Mutations in a nanobody designed against a Flavobacteriaceae Dabb family protein

The starting design was a 113-residue nanobody (VHH), modelled against a Dabb family protein from Flavobacteriaceae. The target sequence may represent one domain of that protein.

Target: MKVDSNNFEPTFVHNVYFWLKNPNSEDDKKVFKTSLRKFLDASKYANTNFIGVAPNATRDVVDGSFTFSLLVSFTSVENQQKYQDEEAHLTFIEESAHLWDKVVVYDSTTI

Starting design: QVQLQESGGGLVQPGGSLRLSCAASGTIRPLLAMGWYRQAPGKERELVASITVRGKAYYAESVEGRFTISRDNVKNTLYLQMNSLKPEDTAMYYCRDEVTGSWGQGTQVTVSS

This is the structural model for those sequences.
């Protein structure tokens, strides 16, 4: 397998965990997922992304209490900042922020 | 970390008005979305109104037409104008950063004759 860009490495990873107000509402989950996917598809600065749910795990170290997770990578800190200011991001907030109760963010930079 | 400080609560008669304020500090930029929530004793905290940095507002049905949410993006301050107050509006009112989920300490509103 050939890598077409040797300079493509994430320097910043943005991990977000959402707890919805009504985590058993299929309608709320559908609105949230649709809105988040639309934002990520429109983003010019998000490099890679992943939207997930808690797996079926019972080990104590696994905190499965969240409704949705989001991972977004960036090639620079500047791109993460631009991502925050995107019109599509503001639209996602307007469509969906009323749906969640709690958000936890873990940002990290490369070693 | 953003800190939220509510003010403007108090005792008011039914039919009266109050204006709540919430000052956000610890950030240079306006918060992307903010909301007012309330909690009566023995009840769950519920959304009253929210507003985005672009000014798009949402209201609970129980307060629509009586309450107006607004914000000053320069001061990074959120407001709730409460008119035609009813005894069922009695609650602790909390400001919230809707993006992060951070809460203020609350301000008490009591509507009583």
């Amino acid at each position: 397998m050939k890598v077409d860009s040797n300079n493509f490495e994430p320097t910043f990873v943005h991990n977000v965990y959402f707890w919805l107000k009504n985590p058993n509402s299929e309608d709320d989950k559908k609105v949230f997922k649709t809105s988040l996917r639309k934002f990520l598809d429109a983003s010019k600065y998000a490099n890679t992304n992943f939207i997930g749910v808690a797996p079926n795990a019972t080990r104590d170290v696994v905190d499965g209490s969240f409704t949705f997770s989001l991972l977004v990578s960036f090639t620079s800190v500047e791109n993460q900042q631009k991502y925050q200011d995107e019109e599509a991001h503001l639209t996602f907030i307007e469509e969906s922020a009323h749906l969640w109760d709690k958000v936890v963010v873990y940002d990290s930079t490369t070693i | 970390q953003v800190q939220l400080q509510e003010s403007g609560g108090g005792l008011v008669q039914p039919g009266g008005s109050l204006r709540l304020s919430c000052a956000a500090s610890g950030t240079i930029r306006p918060l992307l979305a903010m909301g007012w929530y309330r909690q009566a004793p023995g009840k769950e905290r519920e959304l009253v109104a929210s507003i985005t940095v672009r000014g798009k507002a949402y209201y609970a049905e129980s307060v629509e037409g009586r309450f107006t949410i607004s914000r000053d993006n320069v001061k990074n301050t959120l407001y709730l104008q409460m008119n035609s107050l009813k005894p069922e509006d009695t609650a602790m009112y909390y400001c919230r950063d809707e993006v992060t989920g951070s809460w203020g300490q609350g301000t008490q509103v009591t509507v009583s004759s």

Numbering is sequential along each chain, not by an antibody scheme. All structures and outcomes were computed rather than measured, with a predicted interface standing in for an assay.

The nanobody sat against a helical stretch of the target and the residues just beyond it. CDR1 lay on the target's hydrophobic L90 and I93, CDR2 reached L90 and the polar E87, T91 and E94, and CDR3 met I93, W100 and D101. Framework Y37 hydrogen-bonded to target K21. Every mutation below was in the binder, and each trial was compared with the best design up to that point, called the reference.

Trial 1. A33D/Y58Q/R96K changed all three CDRs. A33 had grazed target I93, Y58 had hydrogen-bonded to the backbone of target E94, and R96 had bonded to the backbone of target D101 while lying near the like-charged K21. The model suggested that the mutations left affinity lower than before, and the starting design remained the reference. No reliable pose emerged. A charge beside hydrophobic I93 may have been costly, but no mutation was tested alone.

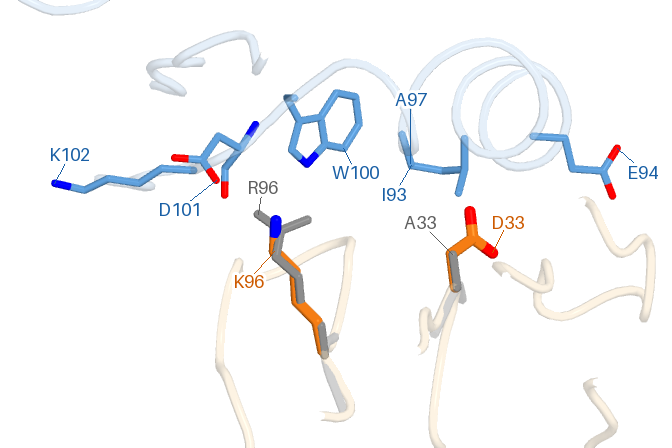
R96K and A33D near target I93, E94, W100 and D101, with old side chains in gray, new ones in orange and target residues in blue. Dashes in these pictures mark polar contacts in a single prediction; only those that persist from model to model count as bonds in the text.

Trial 2. L32Y/A33I/V99I enlarged three side chains. L32 had rested on target L90 and I93, A33 had brushed I93, and V99 had touched I93 and formed a backbone hydrogen bond with W100. The variant was predicted to enhance affinity and became the reference. Y32 kept the leucine's contacts and added target H89 and a hydrogen bond to the Q84 backbone. I33 packed against I93, and I99 added packing on W100. Binder R29 also reached target Q84, while binder Y37, Y58 and R96 lost hydrogen bonds. Together, the larger residues probably covered the hydrophobic surface more fully.

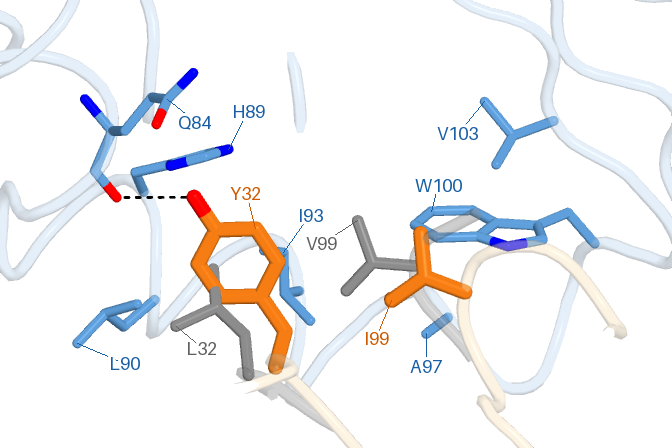
L32Y and V99I with target Q84, H89, L90, I93 and W100.

Trial 3. Y32F/R54K/T100R replaced Y32, which spanned target Q84, H89, L90 and I93, and binder T100, which skimmed target V103. R54 had formed salt bridges with target E87 and E94, hydrogen-bonded to T91 and lain against L90. In the model, the mutations greatly weakened the interface, and the binder could not be placed with confidence. Lysine retains the charge but may not bridge several partners as arginine's broad guanidinium group does. The lost tyrosine hydroxyl could also have mattered.

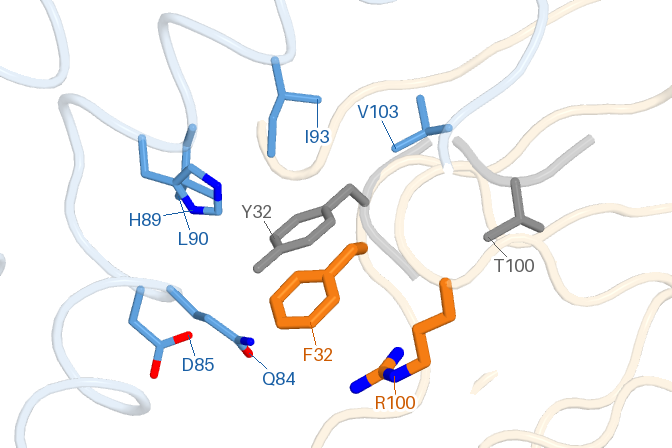
Y32F and T100R with target Q84, D85, L90, I93 and V103.

Trial 4. R54S/I99F/T100S altered the arginine bridging target E87 and E94, the isoleucine lying on target I93 and W100, and the threonine at the edge of target V103. For this variant, predicted affinity declined sharply, and its position on the target was uncertain. Serine cannot form salt bridges, and phenylalanine may have crowded the site, though their effects were not separated.

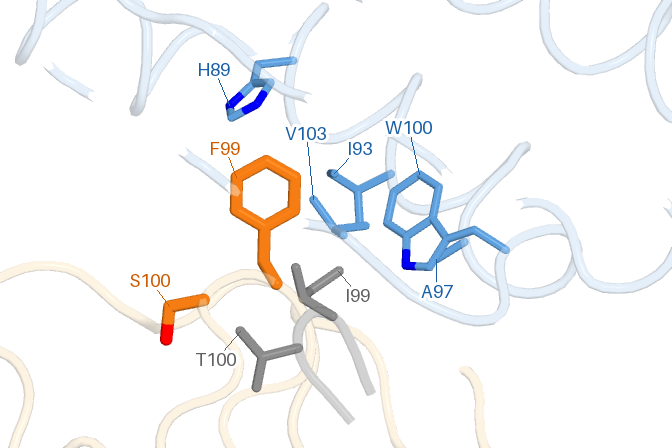
I99F and T100S with target I93, W100 and V103.

Trial 5. In Y32F/V53F/R96P, the original Y32 had hydrogen-bonded to the target Q84 backbone, V53 had packed against target L90, and R96 had only grazed target D101. The model suggested that affinity fell far below that of the reference, which stayed in place. No dependable pose was found. The missing hydroxyl, extra bulk beside L90 or proline's constraint on the backbone at the base of CDR3 could each have contributed.

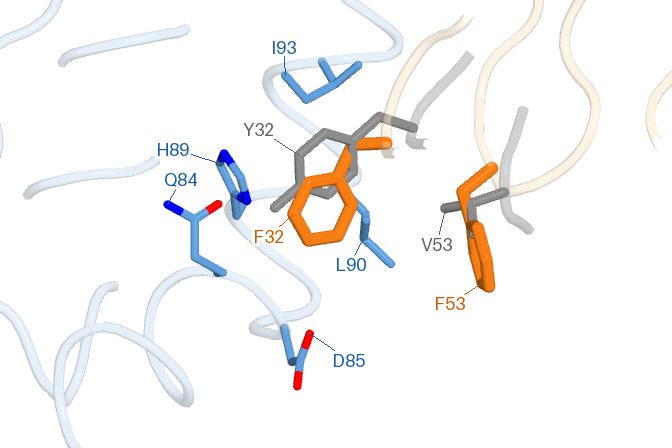
Y32F and V53F with target Q84, H89, L90 and I93.

Trial 6. Y32K/T52I/R54Q removed the ring lying over target L90 and I93, the T52 hydroxyl bonded to target E94, and the R54 charge paired with E87 and E94. These mutations were predicted to reduce affinity greatly, and the model settled on no clear arrangement. Stripping both polar partners from E94 while putting a charge near hydrophobic residues was a plausible cause.

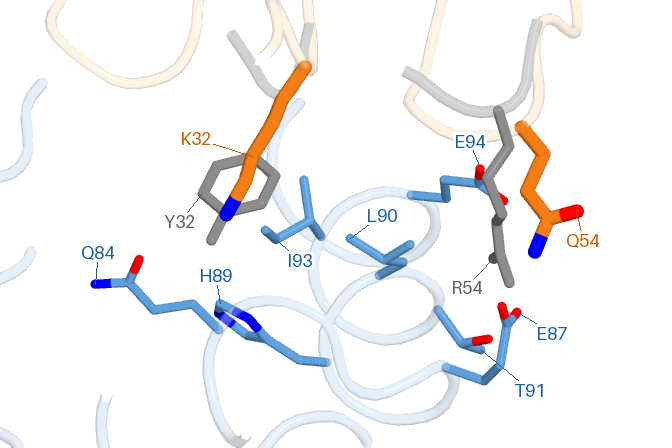
Y32K and R54Q with target Q84, E87, L90, T91 and E94.

Trial 7. Y32L/T52H/T100L restored the starting leucine in place of the tyrosine bonded to target Q84. T52 had hydrogen-bonded to target E94, and binder T100 had made slight contact with target V103. The modelled interface weakened severely, with no trustworthy pose. Since the starting design had accommodated L32, a bulky histidine against E94 was a reasonable but unproven suspect.

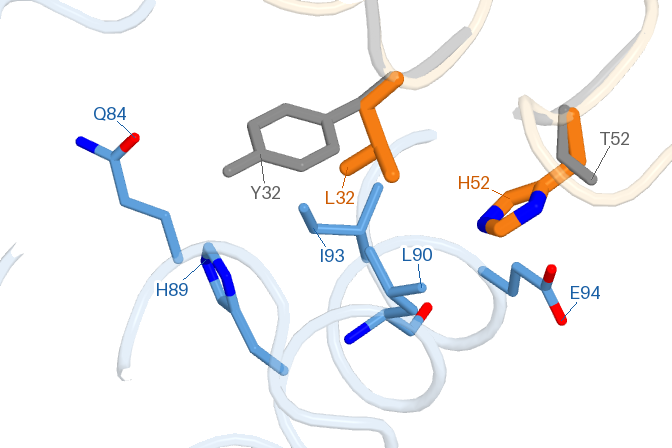
Y32L and T52H with target Q84, L90, I93 and E94.

Trial 8. V53I/K56V/E98I enlarged V53, which sat on target L90, and replaced two charged residues. K56 had only brushed target E94, and E98 had done the same at target W100. Predicted affinity improved greatly, and the variant became the reference. V56 packed against E94 and I98 against W100, although I53 made little contact with L90. Binder Y32 gained a hydrogen bond to target D85, Y58 settled on target H98, and R96 regained the target D101 backbone, while binder R29 let go of Q84 and D85. Exchanging poorly engaged charges for nonpolar packing probably helped, but no single mutation could be credited.

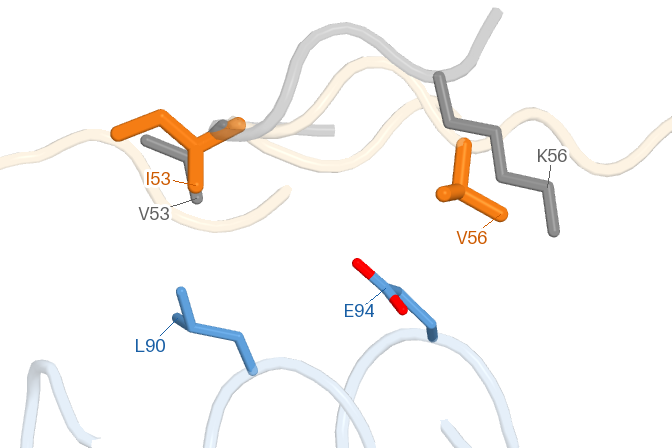
V53I and K56V with target L90 and E94.

Trial 9. R54S/V56K/Y58R rearranged the charges of CDR2. R54 had paired with target E87 and E94, V56 had rested on E94, and Y58 had lain against target H98. The model suggested much lower affinity than before. The binder adopted a different pose, with S54 bonded to target D85, K56 paired with E87, and R58 bridging E87 and E94. The acidic pair apparently drew in the relocated charges, but the new salt bridges did not make up for the original fit.

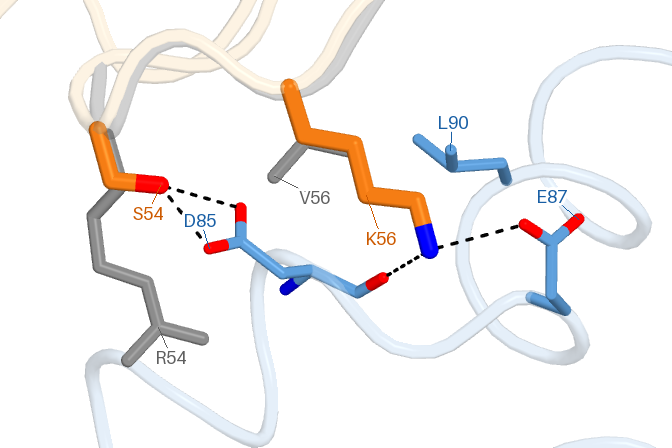
R54S and V56K with target D85, E87 and L90.

Trial 10. I33Y put an aromatic ring where isoleucine had packed against target I93. Compared with the reference, it was predicted to reduce affinity substantially. Y33 touched both I93 and A97, and binder R29, T52 and I53 gained contacts, but binder Y32 lost its packing on target Q84 and binder I98 lost target W100. The ring may have shifted neighboring loops, although the contacts did not explain so large a drop.

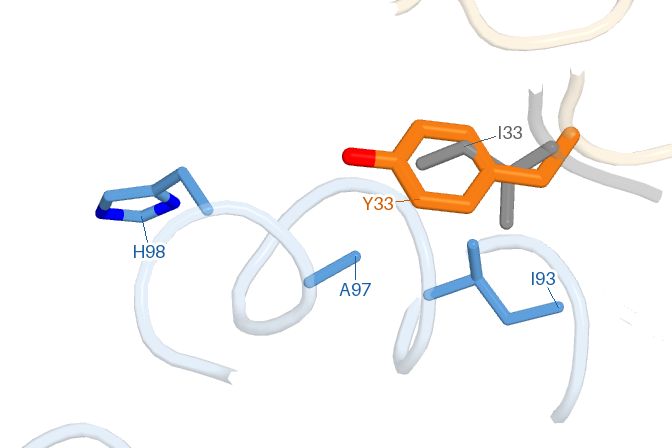
I33Y with target I93, A97 and H98.

Trial 11. T52I changed only the threonine packed against target E94. In the model, it greatly weakened the interface and left the pose unresolved. A larger side chain with no hydroxyl probably fitted poorly beside the glutamate. This mutation could by itself have accounted for the result of trial 6.

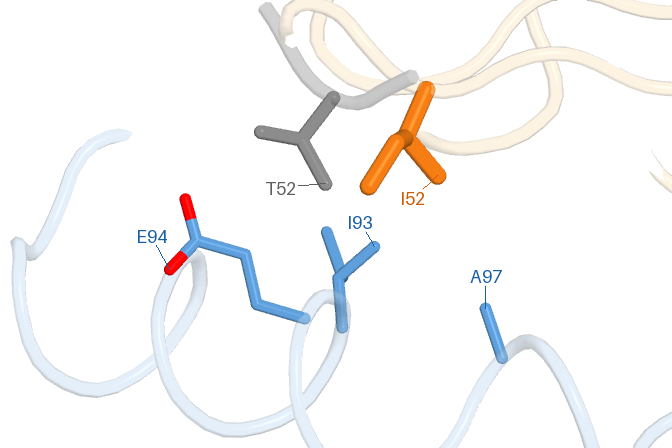
T52I with target I93, E94 and A97.

Trial 12. R54V replaced the arginine that contacted target E87, L90, T91 and E94. Computed affinity declined steeply, and no convincing complex formed in the model. Valine is short and uncharged, so the likely cause was the loss of the salt bridges and the T91 hydrogen bond.

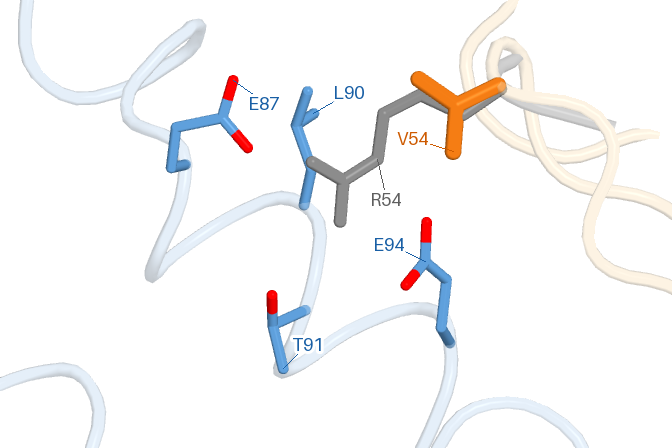
R54V with target E87, L90, T91 and E94.

Trial 13. T52I/R54T/I98L changed T52 and R54, both of which had met target E94, and I98, which had rested on target W100. The model suggested far lower affinity and could not position the binder reliably. T52I had been enough to do this alone, so little could be learned about the other two mutations.

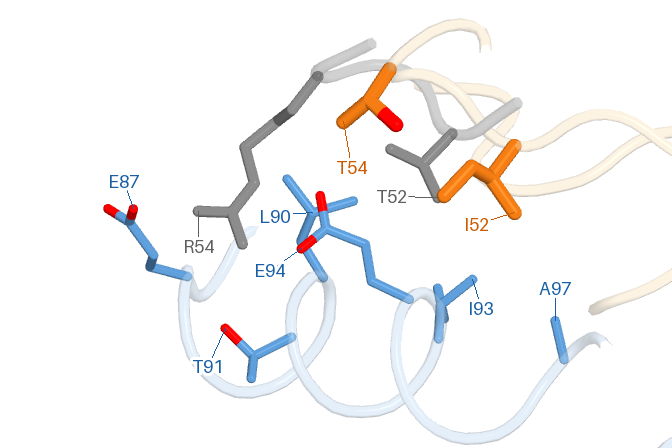
R54T and T52I with target E87, L90, T91 and E94.

Trial 14. R54Y substituted a large, neutral side chain for the arginine spanning target E87 and E94. It was predicted to reduce affinity greatly, with no well-defined pose. Taken with R54V, this implied that neither nonpolar packing nor bulk with a hydroxyl could replace arginine's charge and reach.

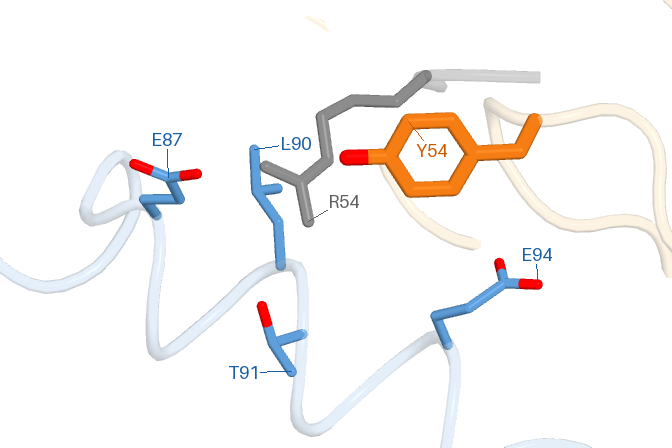
R54Y with target E87, L90, T91 and E94.

Trial 15. T52S removed a methyl group from the threonine lying against target E94. In the model, it strengthened the interface, and the variant became the reference. S52 kept the packing and formed a hydrogen bond to E94 that the threonine had lacked in the previous reference, while binder I53 closed onto target L90. The smaller residue probably let CDR2 sit closer, consistent with the poor result for isoleucine here.

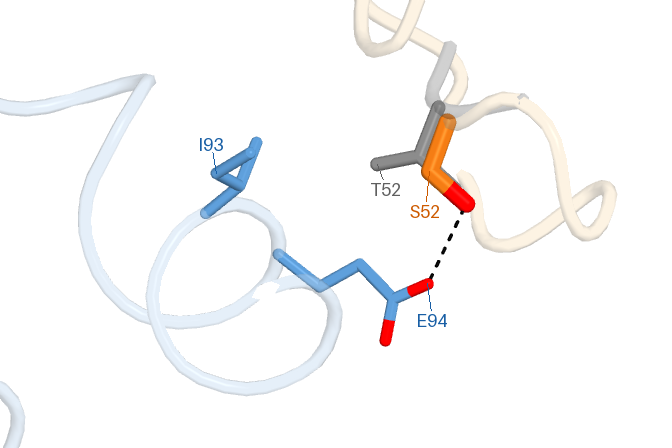
T52S with target I93 and E94.

Trial 16. Y32R/S52T/R54M replaced Y32, which had packed on target Q84, D85 and L90 and hydrogen-bonded to D85. S52 had bonded to target E94, and R54 had paired with E87 and E94. Predicted affinity declined sharply, and the placement was uncertain. Threonine had been tolerated at position 52, which pointed to the other mutations. Methionine offers length but no charge for the glutamates.

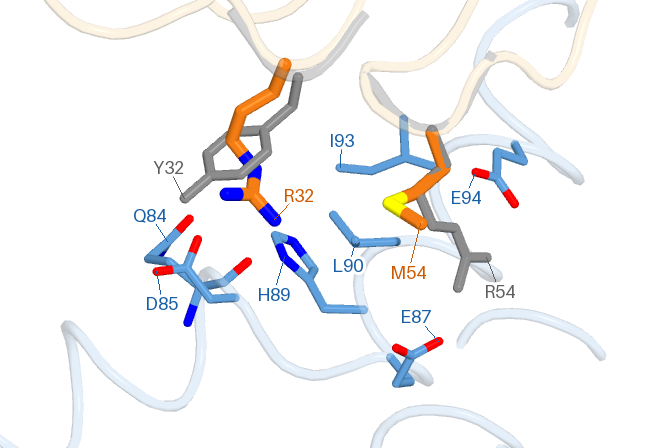
Y32R and R54M with target Q84, D85, E87, L90 and E94.

Trial 17. Y58E exchanged the ring resting on target H98 for a carboxylate. The model suggested that it left affinity much lower than before. E58 made no persistent contact, and the binder also lost the packing of framework L47 on target H98 and of I98 on target W100. The ring probably supported this side of the interface, and a negative charge may also have suited the acidic surface poorly.

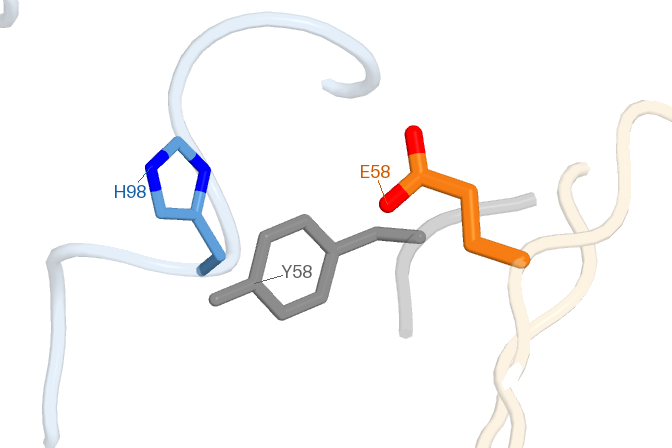
Y58E with target H98.

Trial 18. I53W/R54I/I99L altered I53 on target L90, R54 between target E87 and E94, and I99 on target W100. The mutations were predicted to reduce affinity greatly, and no credible pose resulted. Losing the arginine was probably sufficient, so the effects of W53 and L99 remained unknown.

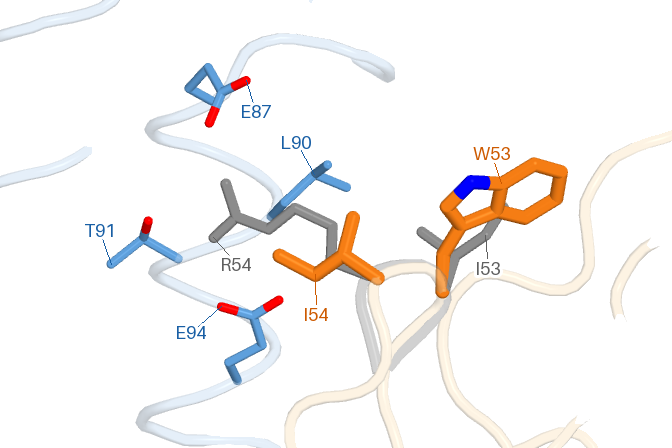
R54I and I53W with target E87, L90, T91 and E94.

Trial 19. Y32W/R54Y/Y58I replaced the tyrosine bonded to target D85, the arginine paired with target E87 and E94, and the tyrosine on target H98. The modelled interface weakened markedly, and the binder had no settled position. R54Y had already had this effect alone, which masked any contribution from W32 or I58.

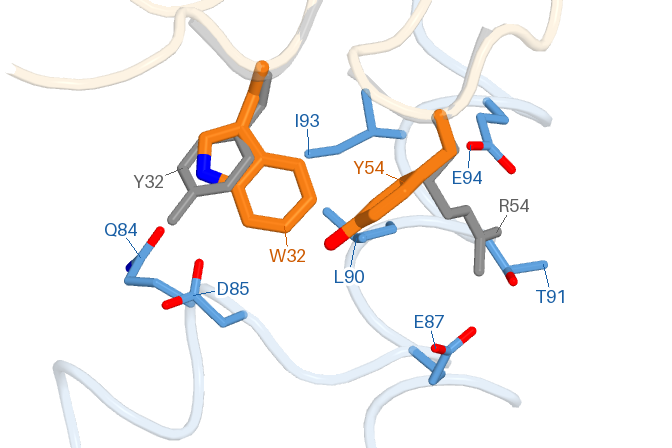
Y32W and R54Y with target Q84, D85, E87, L90 and E94.

The best design overall came from trial 15 and carried L32Y/A33I/T52S/V53I/K56V/E98I/V99I. Its modelled interface was confident, and it was predicted to bind far better than the starting design.

Final design: QVQLQESGGGLVQPGGSLRLSCAASGTIRPLYIMGWYRQAPGKERELVASISIRGVAYYAESVEGRFTISRDNVKNTLYLQMNSLKPEDTAMYYCRDIITGSWGQGTQVTVSS

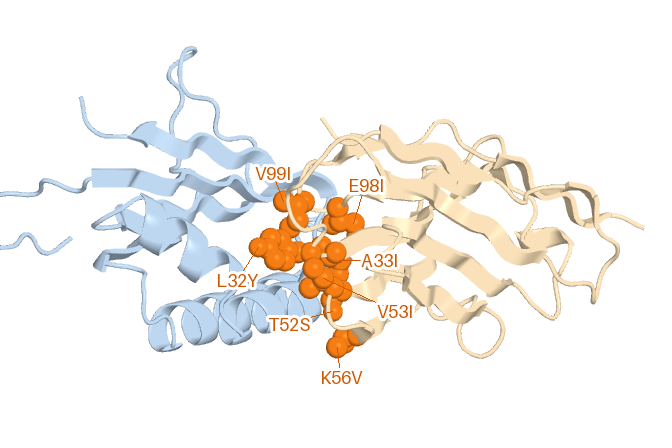
The final complex, with the target in pale blue, the binder in pale orange and side chains that differ from the start as orange spheres.

Against this target, the predictions favored a polar anchor flanked by nonpolar packing. The anchor was binder R54, which engaged target E87, L90, T91 and E94, supported by a small hydroxyl-bearing residue at binder position 52, preferably serine. Binder Y58 supplied an aromatic face for target H98, alongside framework L47, and binder R96 held the target D101 backbone. The other favored residues were introduced in groups, so their individual value was less certain: Y32 over target Q84, D85 and L90, and branched aliphatic side chains at positions 33 (on I93), 53 (on L90), 56 (on E94), and 98 and 99 (on W100). The predictions argued against replacing R54, enlarging position 52, or placing tyrosine at 33 or glutamate at 58.